# Mutating a minibinder against a DUF2750 protein

The target is a DUF2750 domain-containing protein from Acinetobacter gerneri.

Target sequence: MKNPYQRKTSAKSKKSQSILSPKDAYIQFLNKICHQACVYSIYNNGWTISTLVSGERAFPFWQSETLARLVLQGQWADFEIREISFKDLIERVLPYIKQQHISVALDISPDGKYLPSNADSLMIDLKRYLYLLKRTDPQLFSNQVLPEPRKLRINF

Starting binder: MLSEEEILRELLRKERVPSNAQQRRVDFDAPEPQQYAYVRYRGREYILRVRREEDGRERIVEVRRAR

Modelled complex:
């Protein structure tokens, strides 16, 4: 009987990071990319589209360069981390991957775990989160880096 | 032994993207997004530019040697 994920440690910091529910991890992702106004992915003569175990193709996104760098090993060792602006994500990348029936994989870790998503859900959730931020942190919109949420055109 | 040019022509004539084509790339810098697939063929790696037709089929529209 193998259980590679069960290790008893006294270090609380690692356990508190590992106890985030999938929903809380997703909300953290949304918060991070909205505040920084960008997301990260990997590039090698174009943006990489991964193949999931199911055979589905997925576009990977990471909330930080640090998290993306963790997977630059083996077959991805020579890949480059590149930033995708929030504007490009909403206006170009997500619409394209929706039309191509490409899924979304968020924060892929070295052990292959990730938060599954799709272009439609991510666009809707980002728009809702921008409405929240417009109320709680309106100065984030003063330099036009984040789009006004009411001006986003999201296909229904 | 097939020359490089003959291999490129052979790949370009295929009616479908080979099933062993792995890893896709998308390039947003062109006037419209371009999608690429990498394939190992006859011991070498090639890059296929792929276009999706209206019927859902993917066609190979360009082939070049990867590095």

All structures and effects here are computed, by comparing predicted complexes, and none is measured.

## R24V/R25E

Both mutations lie in the binder's first strand. R24 pairs its backbone with target I49 and rests against I49 and the like-charged R57. R25 hydrogen-bonds to the backbone of target N44 and touches N44, G46 and F79.

In the modelled complex, R24V/R25E is an affinity-reducing change, so the starting design remains the current lead. The mutant has no reliable bound structure, and the effects of its two mutations cannot be separated.

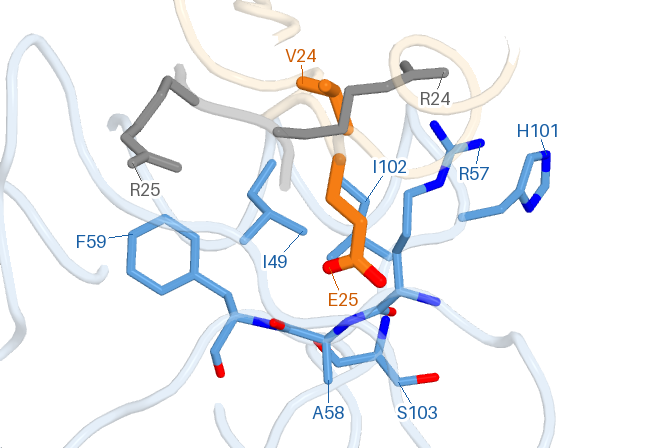
R24V/R25E overlaid on the starting pose near target I49 and R57, with old side chains gray, new ones orange and target residues blue. The close-ups each come from a single predicted structure, whose polar contacts are dashed; only those that persist from model to model count as bonds in the text.

## R25Y

Now binder R25 changes alone, putting a tyrosine where arginine meets target N44, G46 and F79.

Predicted binding is stronger than that of the current lead, and R25Y is carried forward. The ring lies against target N45 and G46, while binder Q23 takes over hydrogen bonding to N44 and packing on F79. A flat ring probably suits the exposed backbone around a glycine.

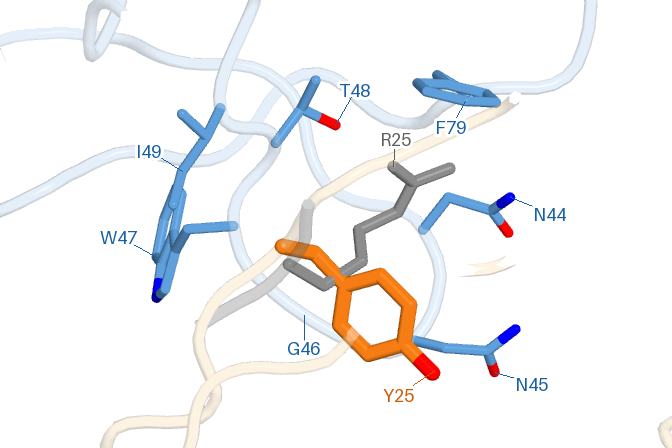
R25Y beside target N44, N45, G46 and F79.

## F28V

Binder F28, in the loop after the first strand, nestles among target W47, R92, V93 and Y96, and its backbone hydrogen-bonds to R92.

F28V is predicted to weaken binding greatly and is dropped. No dependable complex emerges. Valine is also hydrophobic, but probably too short to fill the space between the target's aromatic rings.

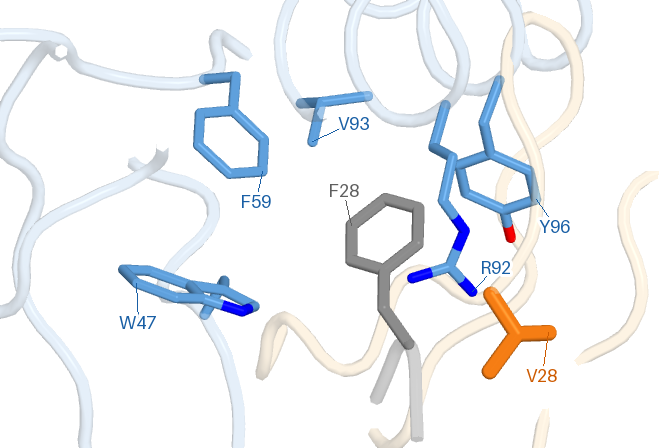
F28V overlaid on the lead's pose among target W47, R92, V93 and Y96.

## E58D

E58, in the binder's fourth strand, forms a salt bridge with target R57. Aspartate keeps the charge on a side chain one carbon shorter.

The prediction flags E58D for a loss of affinity, so E58 stays. The mutant's placement is uncertain, but the result suggests that the acid needs glutamate's reach to engage R57.

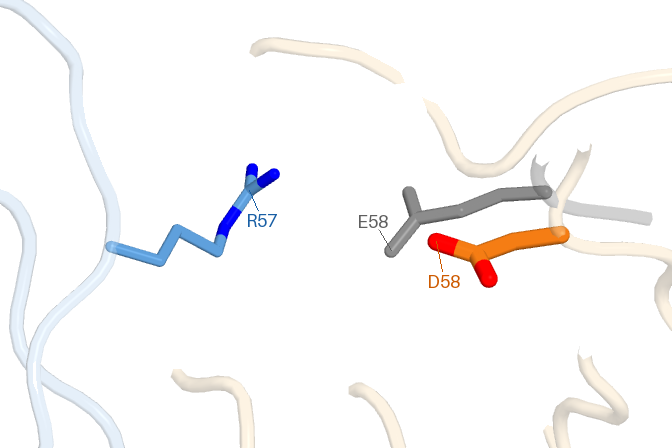
E58D beside target R57.

## Y25Q

Binder Y25 covers target N45 and G46. Glutamine replaces its ring with a flexible, polar side chain.

Y25Q is computed to be a strongly affinity-reducing change, and Y25 is retained. Although the new contacts cannot be read with confidence, the loss fits the idea that this target loop prefers a broad, flat partner.

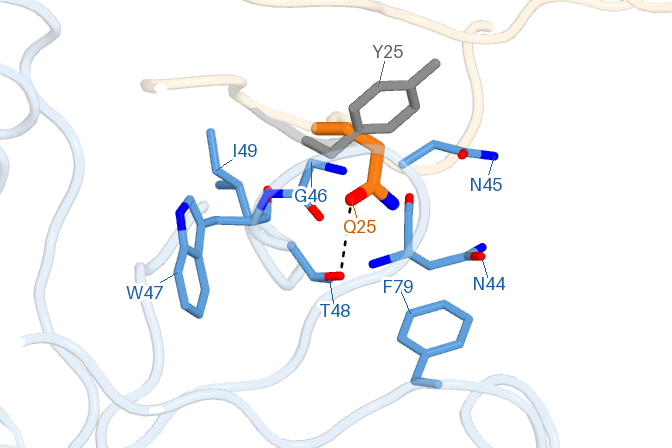
Y25Q near target N44, N45 and G46.

## P33D

P33 sits in the loop before the binder's second strand and leans on Y96, in a target helix.

This mutant's predicted binding is far weaker than the current lead's, and it is set aside. Its bound arrangement is unresolved. Proline stacks well on aromatic rings and stiffens a loop, and a charged aspartate probably does neither job here.

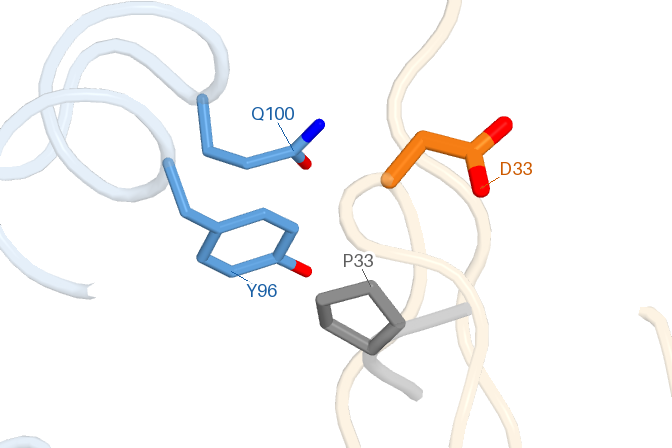
P33D overlaid on the lead's pose near target Y96 and Q100.

## R52G

In the current lead, R52 of the binder's third strand touches target Q100 and lies near the positive charge of target R57. Glycine removes the side chain altogether.

R52G strengthens modelled binding and joins the lead. The G52 backbone hydrogen-bonds to Q100, and binder E54 gains packing and a backbone hydrogen bond with target H101. Binder Q35 now bonds to target Y96 through its backbone instead of its side chain. Removing bulk and charge repulsion may let this region settle against the target.

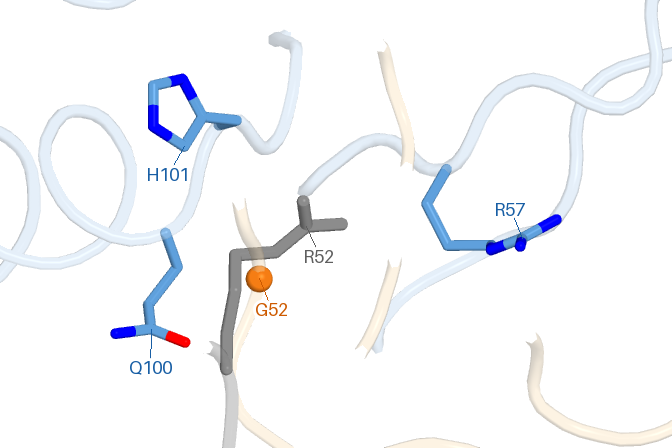
R52G with target R57, Q100 and H101.

## R16Y

R16 lies in a binder loop and makes no consistent contact with the target in the current lead.

R16Y is flagged for a predicted loss of affinity and is not kept. Tyrosine finds no lasting partner either, and binder F28 stops packing against target R92. The effect may be indirect, since contacts at position 16 do not explain it.

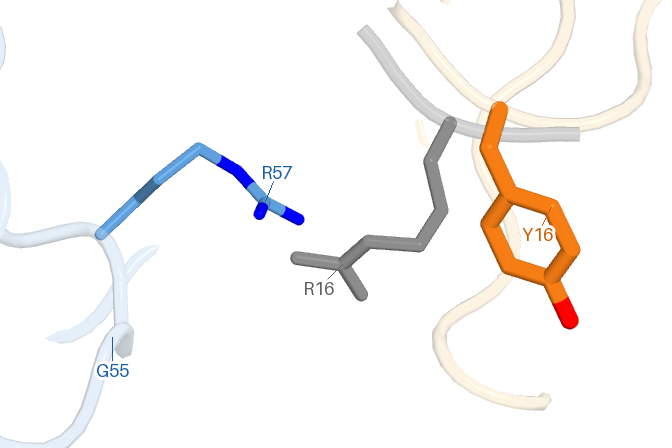
R16Y with target G55 and R57.

## V26M

V26, in the binder's first strand, pairs its backbone with target W47 and presses its side chain against target I49 and Y96.

For the predicted complex, V26M is a sharply affinity-reducing change, so valine stays. The mutant cannot be placed reliably. Methionine may be too long for this space, and it lacks the beta branching that favors a strand.

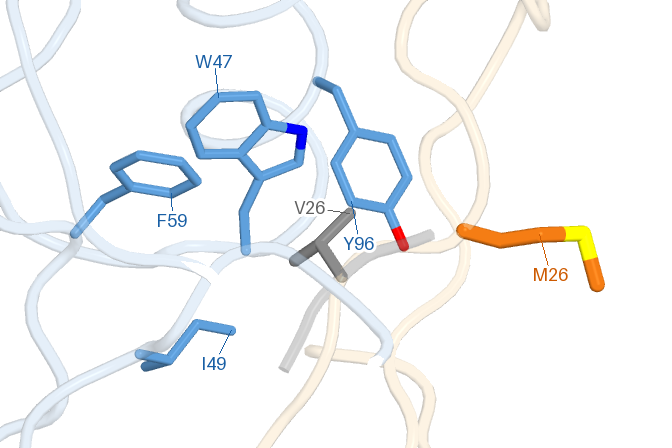
V26M overlaid on the lead's pose among target W47, I49, F59 and Y96.

## P33A

Binder P33, which rests on target Y96, now becomes a small, uncharged alanine.

Binding is expected to be far weaker than that of the current lead, which keeps its proline. No trustworthy bound structure results. Since both alanine and aspartate fare badly, charge alone is an unlikely explanation, and proline's ring or rigidity probably matters.

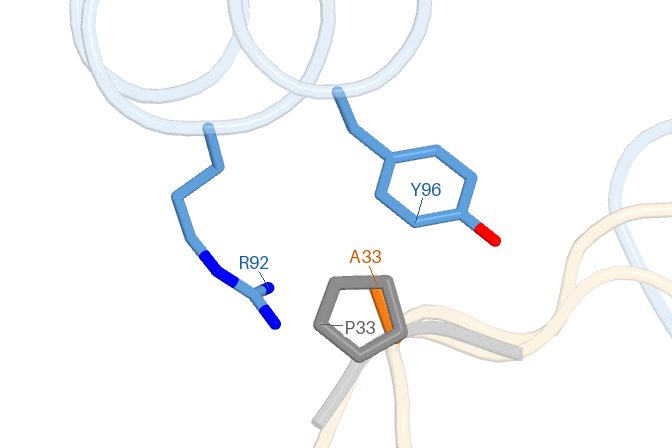
P33A near target R92 and Y96.

## Y25H

Histidine offers a smaller, more polar ring where binder Y25 lies over target N45 and G46.

Y25H weakens predicted binding and is discarded. H25 still touches both residues and adds a hydrogen bond to the N45 backbone, while binder Q35 loses contact with target I49. Histidine costs less than glutamine did in an earlier lead, which suggests that a ring helps and that tyrosine's larger surface is worth more than the added bond.

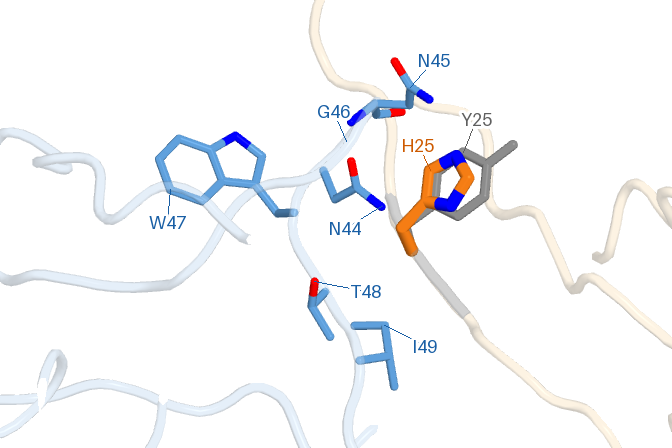
Y25H beside target N45 and G46.

## G52N

Binder G52 meets target Q100 through a backbone hydrogen bond. Asparagine restores a side chain here without restoring a charge.

The prediction marks G52N as making little difference to affinity, and the lead keeps glycine. N52 preserves the bond, packs against Q100 and adds a hydrogen bond to its backbone, but binder E54 loses its bond to target H101. These changes may cancel, and glycine is apparently not essential.

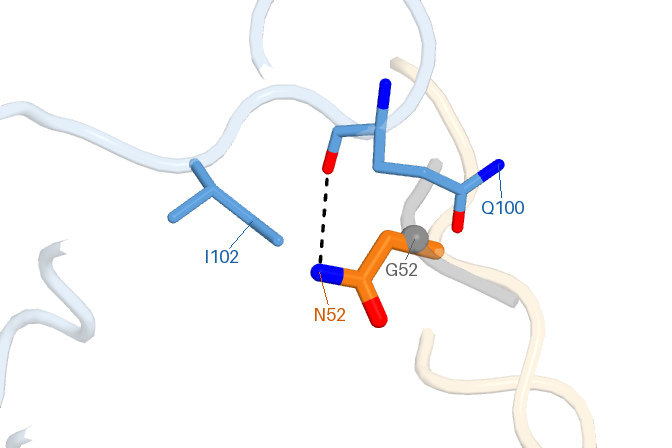
G52N near target Q100 and I102.

## R16E/E53Q

This mutant reverses the charge of binder R16, which has no stable target partner, and neutralizes binder E53, a third-strand residue that only grazes target H101.

As modelled, R16E/E53Q is a roughly affinity-neutral change, and neither mutation is adopted. E16 stays unengaged, Q53 brushes target Q100 and H101, and binder Q35 loses its packing on target I49. Both positions seem peripheral in this lead, though opposing effects could be hidden in the pair.

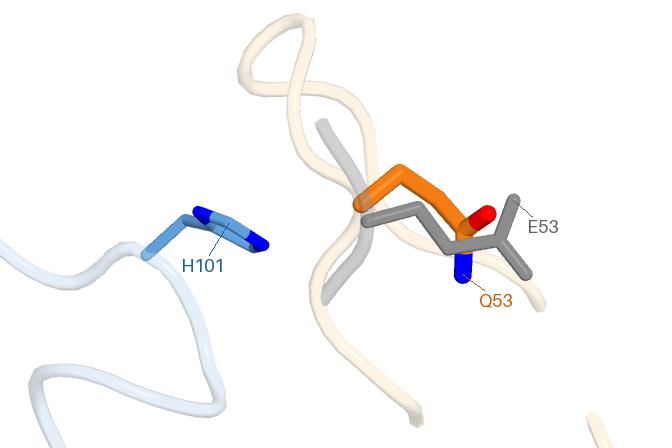
E53Q beside target H101.

## R24H

Binder R24 pairs its backbone with target I49, while its side chain lies against target R57, bringing two positive charges together.

Predicted binding is far stronger than that of the current lead, and R24H is carried forward. H24 keeps the backbone pairing and packs against both I49 and R57. Binder R16 gains a hydrogen bond to the backbone of target G55, although bonds from binder Q23 to target N44 and binder E54 to target H101 are lost. A mostly neutral histidine probably relieves the repulsion while giving R57 a ring to lie against.

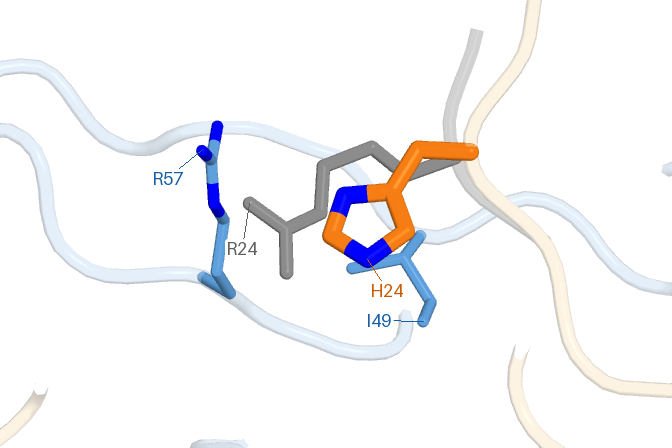
R24H with target I49 and R57.

## V26L

Leucine adds one carbon at binder V26, which pairs with the backbone of target W47 and fits against target I49 and Y96.

V26L is computed to weaken binding severely and is left behind. Its contacts cannot be assigned with confidence. Together with V26M, it suggests that hydrophobicity is not enough and that the site needs valine's compact, beta-branched shape.

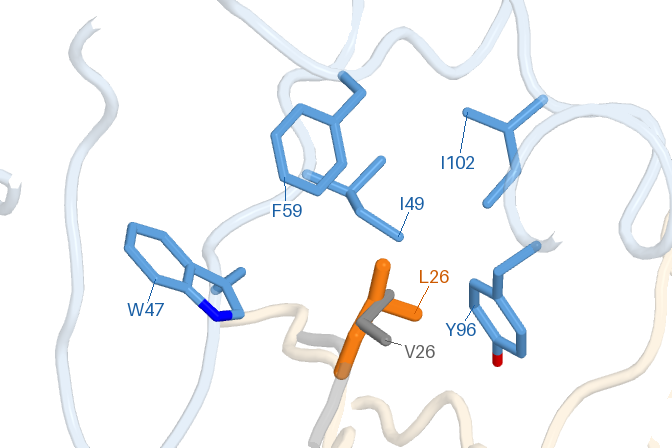
V26L among target W47, I49, F59 and Y96.

## L8E/V26L

Binder L8, in the first helix, has no regular target contact. Its change to glutamate is combined with leucine at V26, the partner of target W47, I49 and Y96.

L8E/V26L is flagged for a large predicted loss of affinity, and the lead is unchanged. Again no reliable complex forms. V26L alone is enough to account for such a loss, so we learn little about L8E.

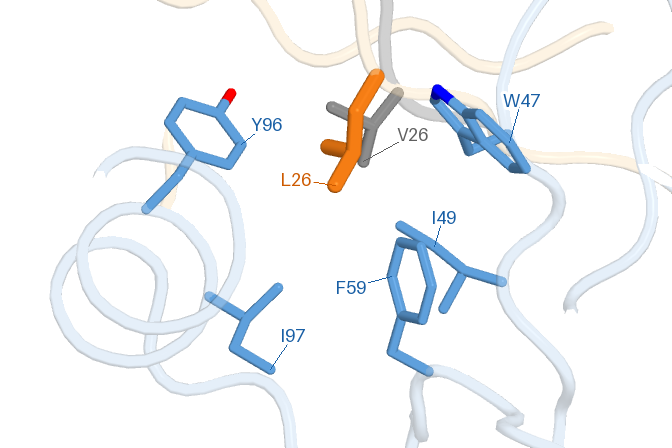
V26L in the double mutant, near target W47, I49 and Y96.

## R16F

In the current lead, binder R16 hydrogen-bonds to the backbone of target G55, despite lying near the like-charged target R57.

In the computed complex, R16F is a strongly affinity-reducing change, so arginine stays. F16 makes no lasting contact, and packing is lost between binder Q35 and target I49 and between binder E58 and target R57. Losing the G55 bond probably contributes. However, tyrosine was unfavorable before that bond appeared, so aromatic rings may also suit this loop poorly.

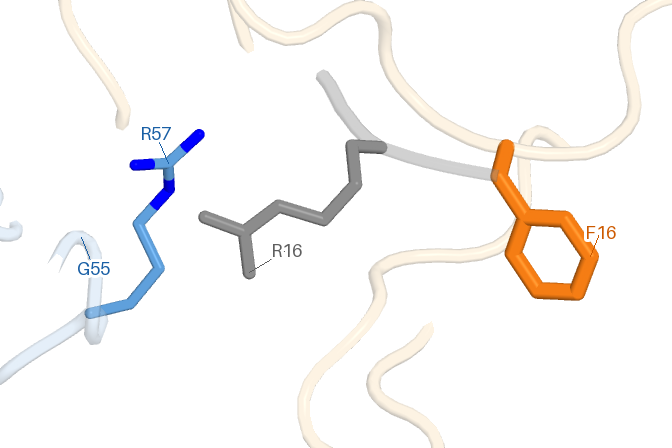
R16F with target G55 and R57.

## H24D

Binder H24 pairs with the backbone of target I49 and lies against I49 and R57. Aspartate places a negative charge near that arginine.

The mutant's expected binding is far weaker than the current lead's, and H24 is retained. No convincing bound arrangement is found. Opposite charge alone seems insufficient: aspartate is a poor strand former and probably cannot replace the ring's packing beside the hydrophobic I49.

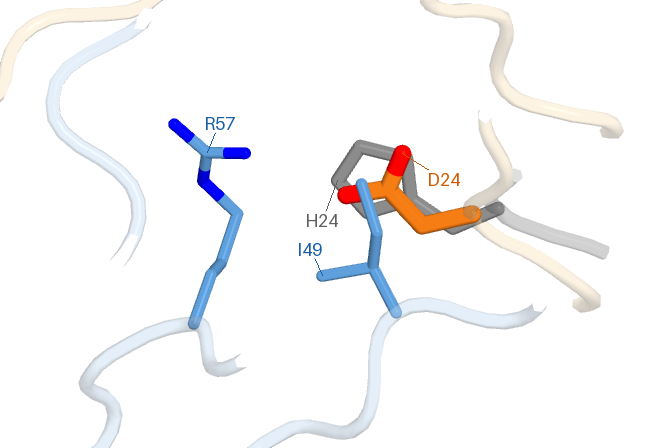
H24D with target I49 and R57.

## L8E/D29S

Binder L8 makes no persistent target contact from its helix, and binder D29, in the loop beside F28, only skims target Y43.

L8E/D29S strengthens predicted binding, and both mutations are kept. Neither new side chain engages the target steadily, but the backbone of binder P31 gains a hydrogen bond to target R92. A shift in that loop may explain the gain, though neither mutation can be credited alone.

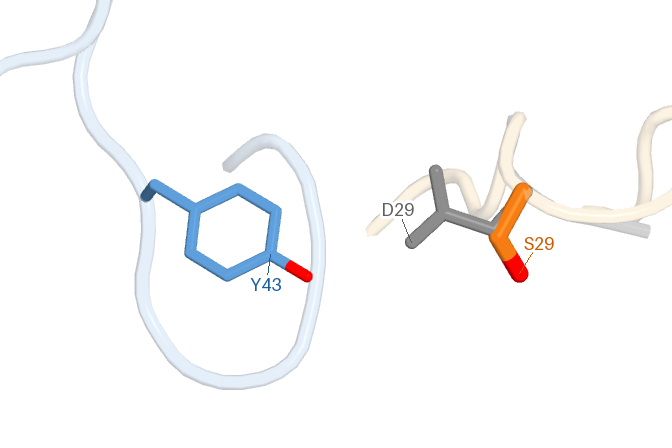
D29S near target Y43.

## The final design

The best design carries L8E/R24H/R25Y/D29S/R52G. It has a confidently modelled interface and is predicted to bind far better than the starting binder.

Final sequence: MLSEEEIERELLRKERVPSNAQQHYVDFSAPEPQQYAYVRYRGREYILRVRGEEDGRERIVEVRRAR

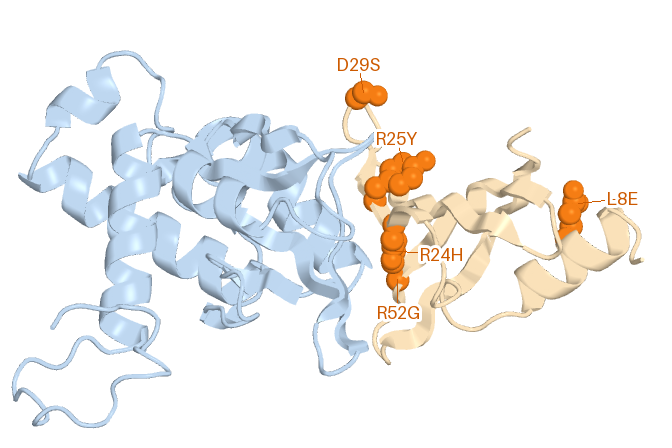
The final complex, with the target pale blue, the binder pale orange and side chains that differ from the start as orange spheres.

## What this target wants from a binder

The predictions favor a binder strand that pairs its backbone with target W47 and I49. Along it, they prefer histidine at position 24 against target I49 and R57, a broad tyrosine ring at 25 over target N45 and G46, and a compact valine at 26 against target I49 and Y96. In the following loop, they favor a large aromatic at 28, among target W47, R92, V93 and Y96, and proline at 33 on Y96, with the loop's backbone bonding to R92.

Around this core, the preferred binder has a glutamate at 58 long enough to reach target R57, an arginine at 16 for the backbone of target G55, and a small, neutral residue at 52, either glycine or asparagine, beside target Q100.

The predictions disfavor lengthening residue 26, shrinking 25, 28 or 58, replacing P33, and putting an aromatic ring at 16. They also argue against arginine at 24 or 52, close to target R57. Charge is only a partial guide there, however: R16 is accepted near R57, whereas aspartate at 24 brings a large predicted loss.